# A nanobody against a putative quinol monooxygenase

This site poses a problem of mixed chemistry. Its helices and strands place small, nonpolar residues and exposed backbone beside long, charged side chains, so a binder must cover the first kind while accommodating the second. The target is a putative quinol monooxygenase from Altererythrobacter, and the binder is a nanobody. Every complex here is a computer model, and every binding outcome is a prediction drawn from such models.

Target sequence: MIIVMGYIGLPAAEQDKAMEAISALVSATRQEVGCISYSFARDLLDPDIVRISEEWASEDALKAHGQQPHMAEFGKVAATLGITARALNRYVAGDGVPI

Starting nanobody: QVQLQESGGGSVQAGGSLRLSCVASGSISGINDMDWYRQAPGKQRELVAGIWSEWFLVYGDFVKGRFTISRDNAKNTVYLQMDSLKPEDTAVYYCAADQQISRNTVVRYWGHGTQVTVSS

Predicted complex (target, then binder):
Amino acid sequence: MIIVMGYIGLPAAEQDKAMEAISALVSATRQEVGCISYSFARDLLDPDIVRISEEWASEDALKAHGQQPHMAEFGKVAATLGITARALNRYVAGDGVPI
Amino acid sequence: QVQLQESGGGSVQAGGSLRLSCVASGSISGINDMDWYRQAPGKQRELVAGIWSEWFLVYGDFVKGRFTISRDNAKNTVYLQMDSLKPEDTAVYYCAADQQISRNTVVRYWGHGTQVTVSS
Repeated sequence: MIIVMGYIGLPAAEQDKAMEAISALVSATRQEVGCISYSFARDLLDPDIVRISEEWASEDALKAHGQQPHMAEFGKVAATLGITARALNRYVAGDGVPI
Repeated sequence: QVQLQESGGGSVQAGGSLRLSCVASGSISGINDMDWYRQAPGKQRELVAGIWSEWFLVYGDFVKGRFTISRDNAKNTVYLQMDSLKPEDTAVYYCAADQQISRNTVVRYWGHGTQVTVSS
């Protein structure tokens, strides 16, 4: 399993205009083969940070995600949003167990 | 410290091509994302193209397939191939890079810019 997590810097003033594009991206990504989970969340303590969490069945599934039309469509919107930082890491992990 | 140096700008006629290069030097460990931005006089700086997470290529809507970003990791260089240039593409083009120095800290660096002038 592949975990992706981290954040993007997305100015709070830009977040409302990004919401439709983020909703479309998240909805389409959750339907992809090999997507186990996919979430964008506002950071409660830093209003300019959007946290990202993803779980993928394989590296091939994550690579295929990068080639999807909905990623390209989000890229067009992302180009207008003043994203200030991208700090995402990927991790090879075993299956999750409840704790 | 990271230093970014652009090259390859110049003057061309509409419909022409240019290839921009940006070389990263200094303490370059942890650079994951590299971008091209542009700024025309009196306009805000806008993203032209980016290579995010090595796999995700991002293009501004105005590019419409005319430009291609690529990266040579062995040379620490990012390229922007610009084809079918229009007068509206006239701007200073800037290289940018994000360096992740910890899980919670990213530093952005900017090049000095290279002028692209497209005459009709």

Numbering runs sequentially along each chain, without an antibody scheme. Each design is made from, and compared with, the best so far, called the parent. Swaps are always in the binder, mostly in its three binding loops, CDR1 to CDR3.

## CDR3 beside the target's Y7

Under N104->S, in CDR3, the predicted interface becomes neither stronger nor weaker. Both residues hydrogen-bond to the target's Y7 through backbone, which plausibly leaves the side chain free to vary. The parent stays.

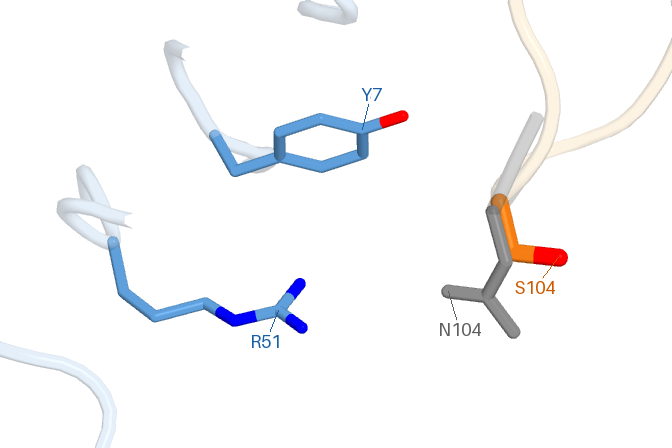
N104->S near the target's Y7 and R51, with the old side chain gray, the new one orange and target residues blue. In every panel, a dashed line is a polar contact in that particular model; the description keeps to bonds found in a majority of the models.

R103->T with N104->L yields a looser predicted binder, and the pair is dropped. T103 still lies against the target's N89 and adds a backbone hydrogen bond there, but loses arginine's bond to Y91. L104 keeps the link to Y7. Either swap could carry the cost.

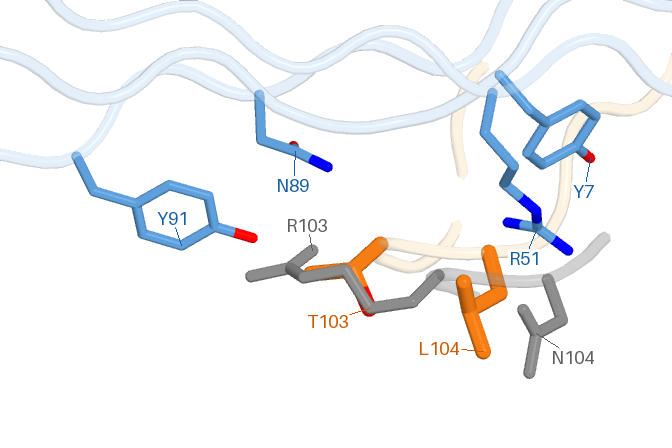
R103->T and N104->L with the target's Y7, N89 and Y91.

After N104->D, the binder is expected to hold on about as tightly as the parent, which remains in place. The backbone bond to the target's Y7 survives again, and a negative charge seems to matter little here.

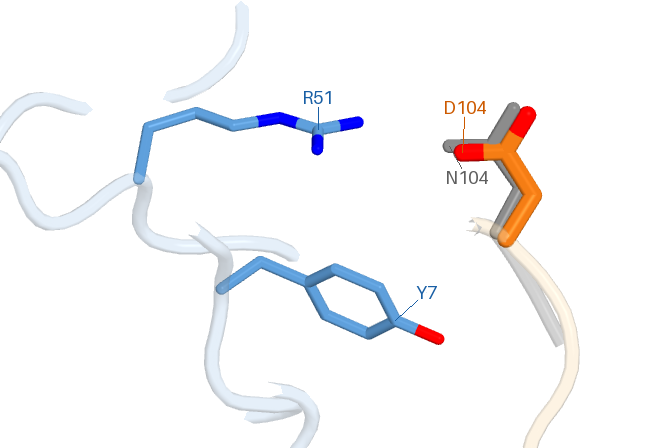
N104->D beside the target's Y7 and R51.

## The helical face and the neighboring strand

F56->I, in CDR2, is predicted to be unfavorable for binding and is not kept. Both side chains rest on the target's helical M71, so the contacts alone do not explain the loss. A flat aromatic ring may cover methionine better than a short, branched chain does.

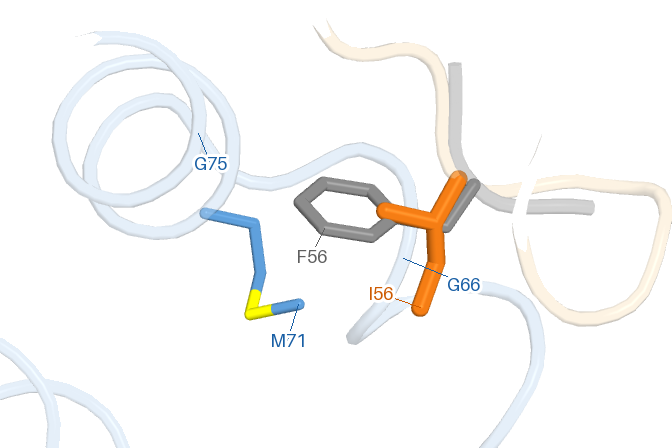
F56->I with the target's G66, M71 and G75.

In predicted binding, Q100->Y with R103->W makes the design far inferior to the parent. Originally, the binder's Q100 sits against the target's A87 and hydrogen-bonds to N89, while R103 reaches Y91. With both swaps, the model cannot place the binder reliably. Two bulky rings may crowd these strands, and the pair is discarded.

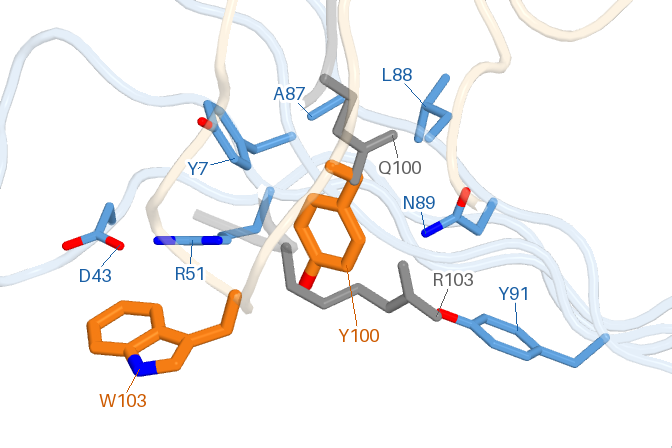
Q100->Y and R103->W among target residues including A87, N89 and Y91.

Under N32->Q and F56->Y, the modeled interface becomes stronger. In CDR1, N32 has no consistent contact, whereas the longer Q32 just grazes the target's L88. Y56 keeps a ring on M71 and adds hydrogen bonds to the backbone of M71 and G75, as tyrosine's hydroxyl allows. The credit cannot be divided, and both swaps enter the new parent.

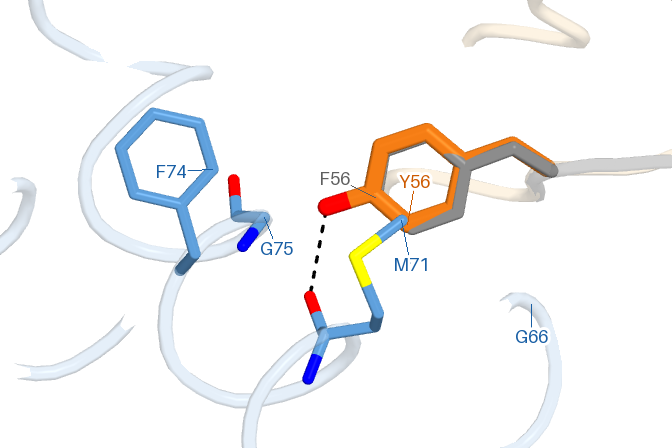
F56->Y with the target's M71, F74 and G75.

## Around the target's R86

D35->V with T105->Y yields a far looser predicted binder, and neither is retained. In this parent, CDR1's D35 has no stable target contact, and CDR3's T105 makes a backbone hydrogen bond to the target's Y7. The variant has no dependable pose, so the cause remains open.

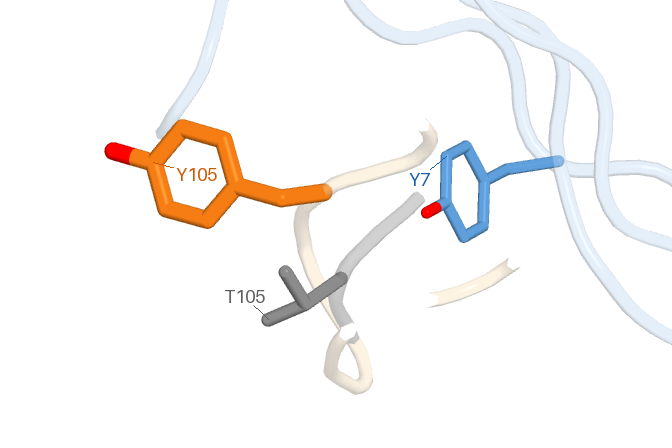
T105->Y beside the target's Y7.

After R108->N, in CDR3, the binder is expected to hold on far more loosely, so arginine stays. R108 hydrogen-bonds to the backbone of the target's I83 and leans on T84; with asparagine, the binder's placement becomes uncertain. The position may need length or positive charge, even though the target's R86 is also positive.

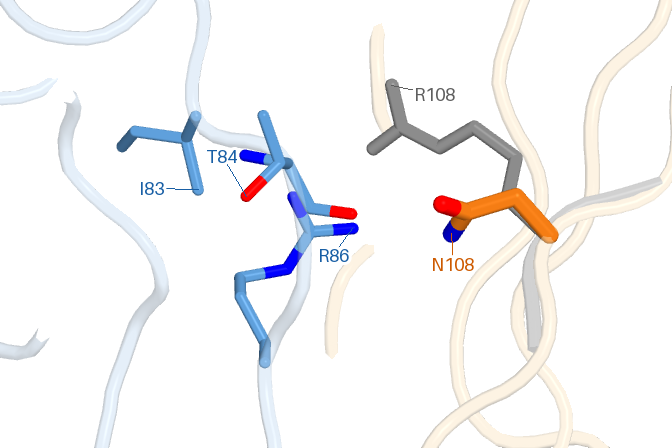
R108->N overlaid on the parent's pose, with the target's I83, T84 and R86.

D33->T, in CDR1, is predicted to be highly favorable for binding. Aspartate forms a salt bridge with the target's R86, whereas threonine both hydrogen-bonds to that arginine and nestles against it. The binder's Q32 also settles onto R86 and A87 and bonds to the backbone of L88, though a few contacts elsewhere lapse.

Why might giving up a salt bridge help? Burying a charge costs energy because it sheds water, and the binder's D35 and D98 can already pair with R86. A neutral residue may therefore fit more cheaply. This design becomes the parent.

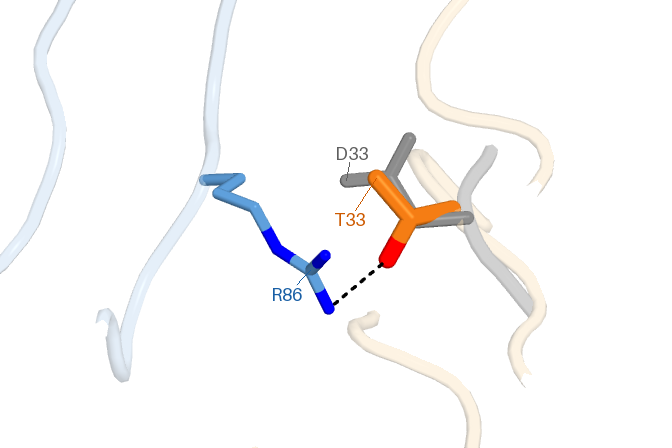
D33->T against the target's R86.

## CDR2 and CDR3 across helix and strand

In predicted binding, W55->M makes the design far inferior to the parent. This CDR2 tryptophan spans the target's E59, L62, K63 and R90 and makes a backbone hydrogen bond to Q67. Methionine retains only K63, and the neighboring Y56 loses its hydrogen bonds. The broad ring probably braces the whole loop, and it stays.

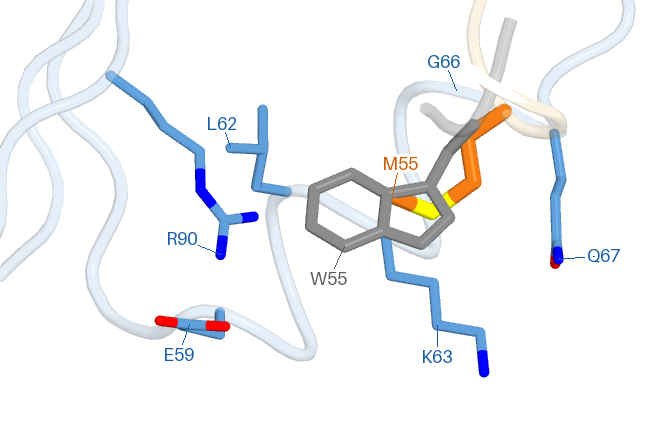
W55->M with the target's E59, L62, K63, Q67 and R90.

Under D35->P and D98->S, the modeled interface becomes much weaker, and the parent stands. Both aspartates form salt bridges with the target's R86, and D98, in CDR3, also bonds to its backbone. No trustworthy pose remains. Removing both charges may be too much, or proline may distort the nanobody.

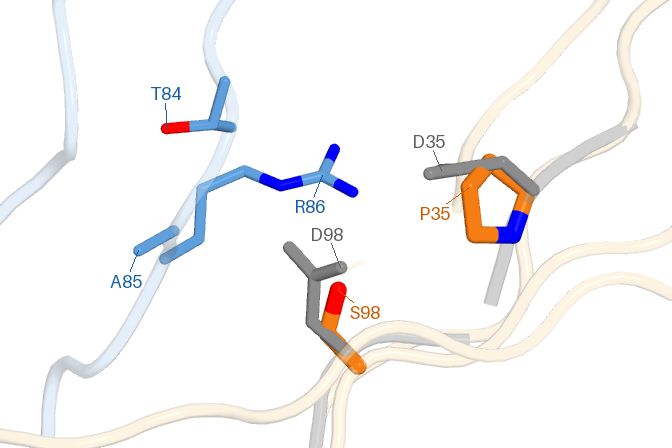
D35->P and D98->S overlaid on the parent's pose, with the target's T84, A85 and R86.

W55->H yields a looser predicted binder and is set aside. Like methionine, histidine touches only the target's K63. Being aromatic is apparently insufficient: bridging from the helix to R90 seems to take tryptophan's larger surface.

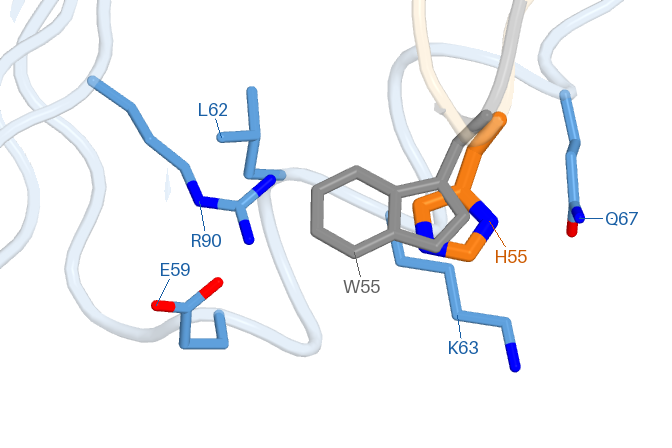
W55->H with the target's E59, L62, K63 and R90.

After W52->I and Y56->P, the binder is expected to hold on far more loosely, so both are dropped. In the parent, W52 covers the target's A78, I83 and R86, while Y56 engages M71 and G75. The variant finds no convincing placement. It loses two CDR2 rings and gains a backbone constraint, and these effects cannot be separated.

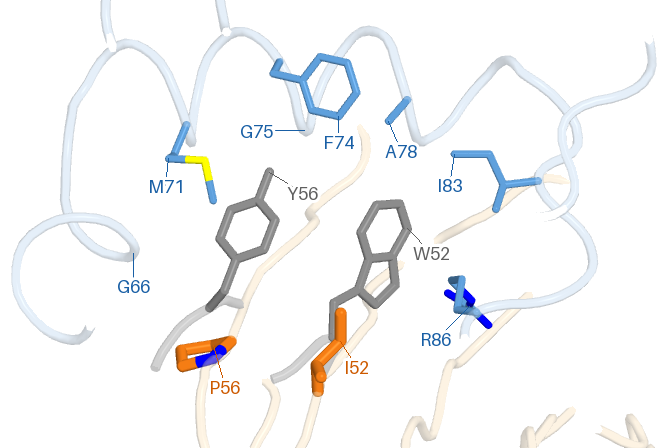
W52->I and Y56->P overlaid on the parent's pose, with the target's M71, G75, A78, I83 and R86.

V106->A, in CDR3, is predicted to be unfavorable for binding, and valine remains. It fits against the target's Y7 and A85, whereas alanine offers only a backbone hydrogen bond to Y7, and the binder's T105 loses its own. Valine's two methyl groups presumably fill space that alanine leaves empty.

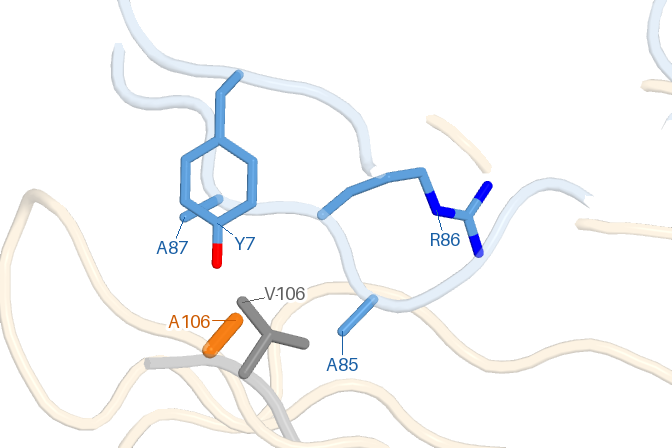
V106->A with the target's Y7 and A85.

In predicted binding, E54->L makes the design far inferior to the parent, which is kept. This CDR2 glutamate forms a salt bridge with the target's R90, while leucine finds no lasting contact. Unlike the swap at position 33, this one removes a charge pair and supplies nothing in exchange.

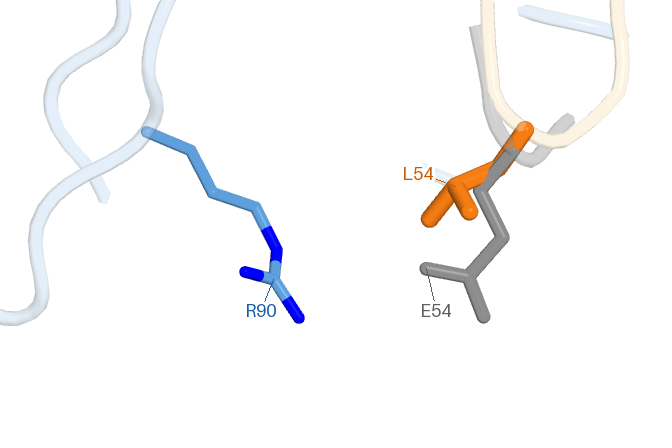
E54->L beside the target's R90.

## Along the target from I83 to Y91

Under D98->M, the modeled interface becomes stronger. Aspartate's salt bridge and backbone bond to the target's R86 give way to methionine lying along T84, A85 and R86. The binder's W52 gains a backbone hydrogen bond to R86, while T33 loses its hydrogen bond there, D35 its salt bridge and W55 its bond to Q67. Arginine has a hydrocarbon stem, and covering this stretch with a flexible, nonpolar chain apparently outweighs those losses. M98 joins the parent.

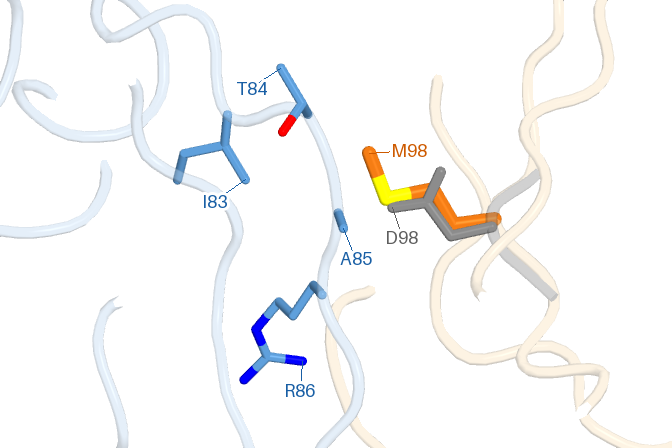
D98->M along the target's T84, A85 and R86.

R108->K yields a predicted binder equivalent to the parent, so arginine stays. Lysine loses the hydrogen bond to the backbone of the target's I83 and has no regular contact of its own. That bond thus seems dispensable here. Length or charge better explains the contrast with asparagine, although the parents differ.

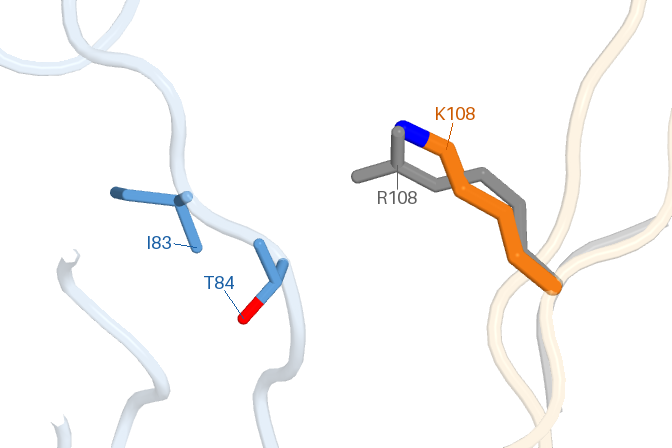
R108->K near the target's I83 and T84.

After R103->L, the binder is expected to hold on about as tightly as the parent, which is unchanged. Leucine keeps a backbone hydrogen bond to the target's Y7 and gives up the bond to Y91. This cautions against blaming the earlier paired swaps at 103 on that lost bond alone.

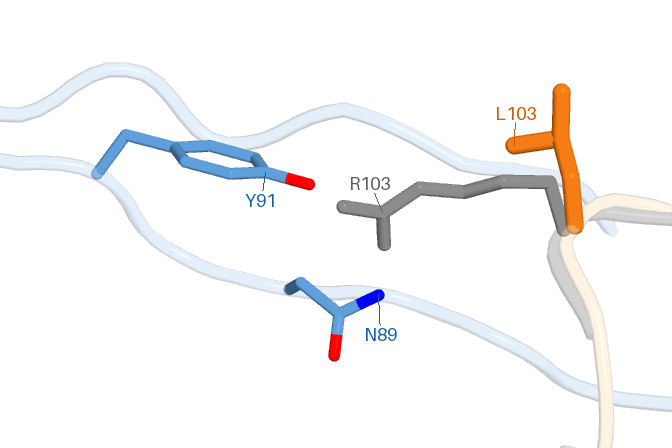
R103->L near the target's N89 and Y91.

Q32->F with W52->E is predicted to be highly unfavorable for binding, and the pair is discarded. The binder's Q32 lies on the target's R86 and A87 and hydrogen-bonds to N89 and the L88 backbone; W52 covers A78, I83 and R86. The variant cannot be positioned with confidence. Phenylalanine lacks glutamine's polar groups and glutamate brings charge to a largely nonpolar patch, so either could be responsible.

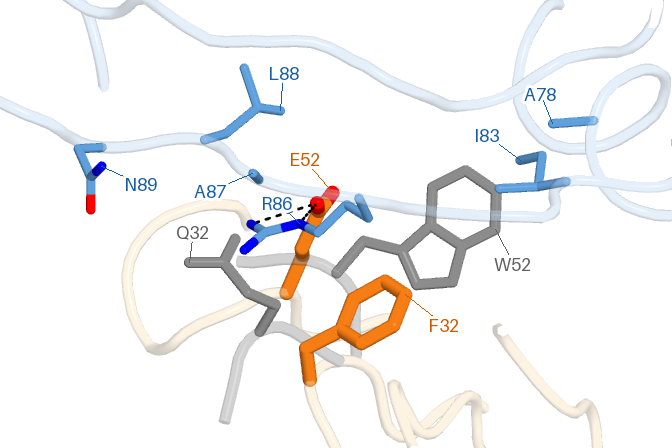
Q32->F and W52->E with the target's A78, I83, R86, L88 and N89.

## The whole interface

The best design overall carries N32->Q, D33->T, F56->Y and D98->M. It is predicted to bind far better than the starting nanobody, with a confidently modeled interface.

Final nanobody: QVQLQESGGGSVQAGGSLRLSCVASGSISGIQTMDWYRQAPGKQRELVAGIWSEWYLVYGDFVKGRFTISRDNAKNTVYLQMDSLKPEDTAVYYCAAMQQISRNTVVRYWGHGTQVTVSS

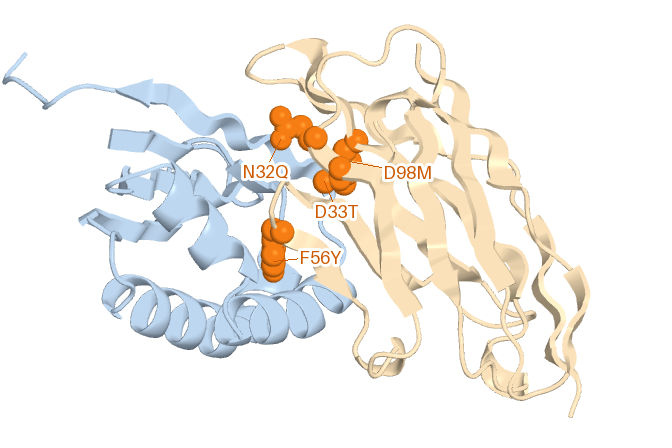
The final complex, with the target pale blue, the binder pale orange and side chains that differ from the start as orange spheres.

Around the target's R86, the predictions favor close-fitting, neutral side chains: threonine at binder position 33 and methionine at 98. At R90, they favor a charged partner, glutamate at 54. The helical face suits broad rings, with tryptophan at 55 and an aromatic residue at 56, where tyrosine can also bond to backbone. Valine at 106 fills the space by the target's Y7 and A85, and 108 does best with a long, positive side chain. The binder's Q32, W52 and Q100 also line the interface, but they change only in pairs, so their individual worth is less certain.

Positions 103 and 104 tolerate the single swaps tried, without predicted gain. The models argue against shrinking 55 or 106, putting isoleucine at 56 or asparagine at 108, and removing the charge at 54 without a contact to replace it.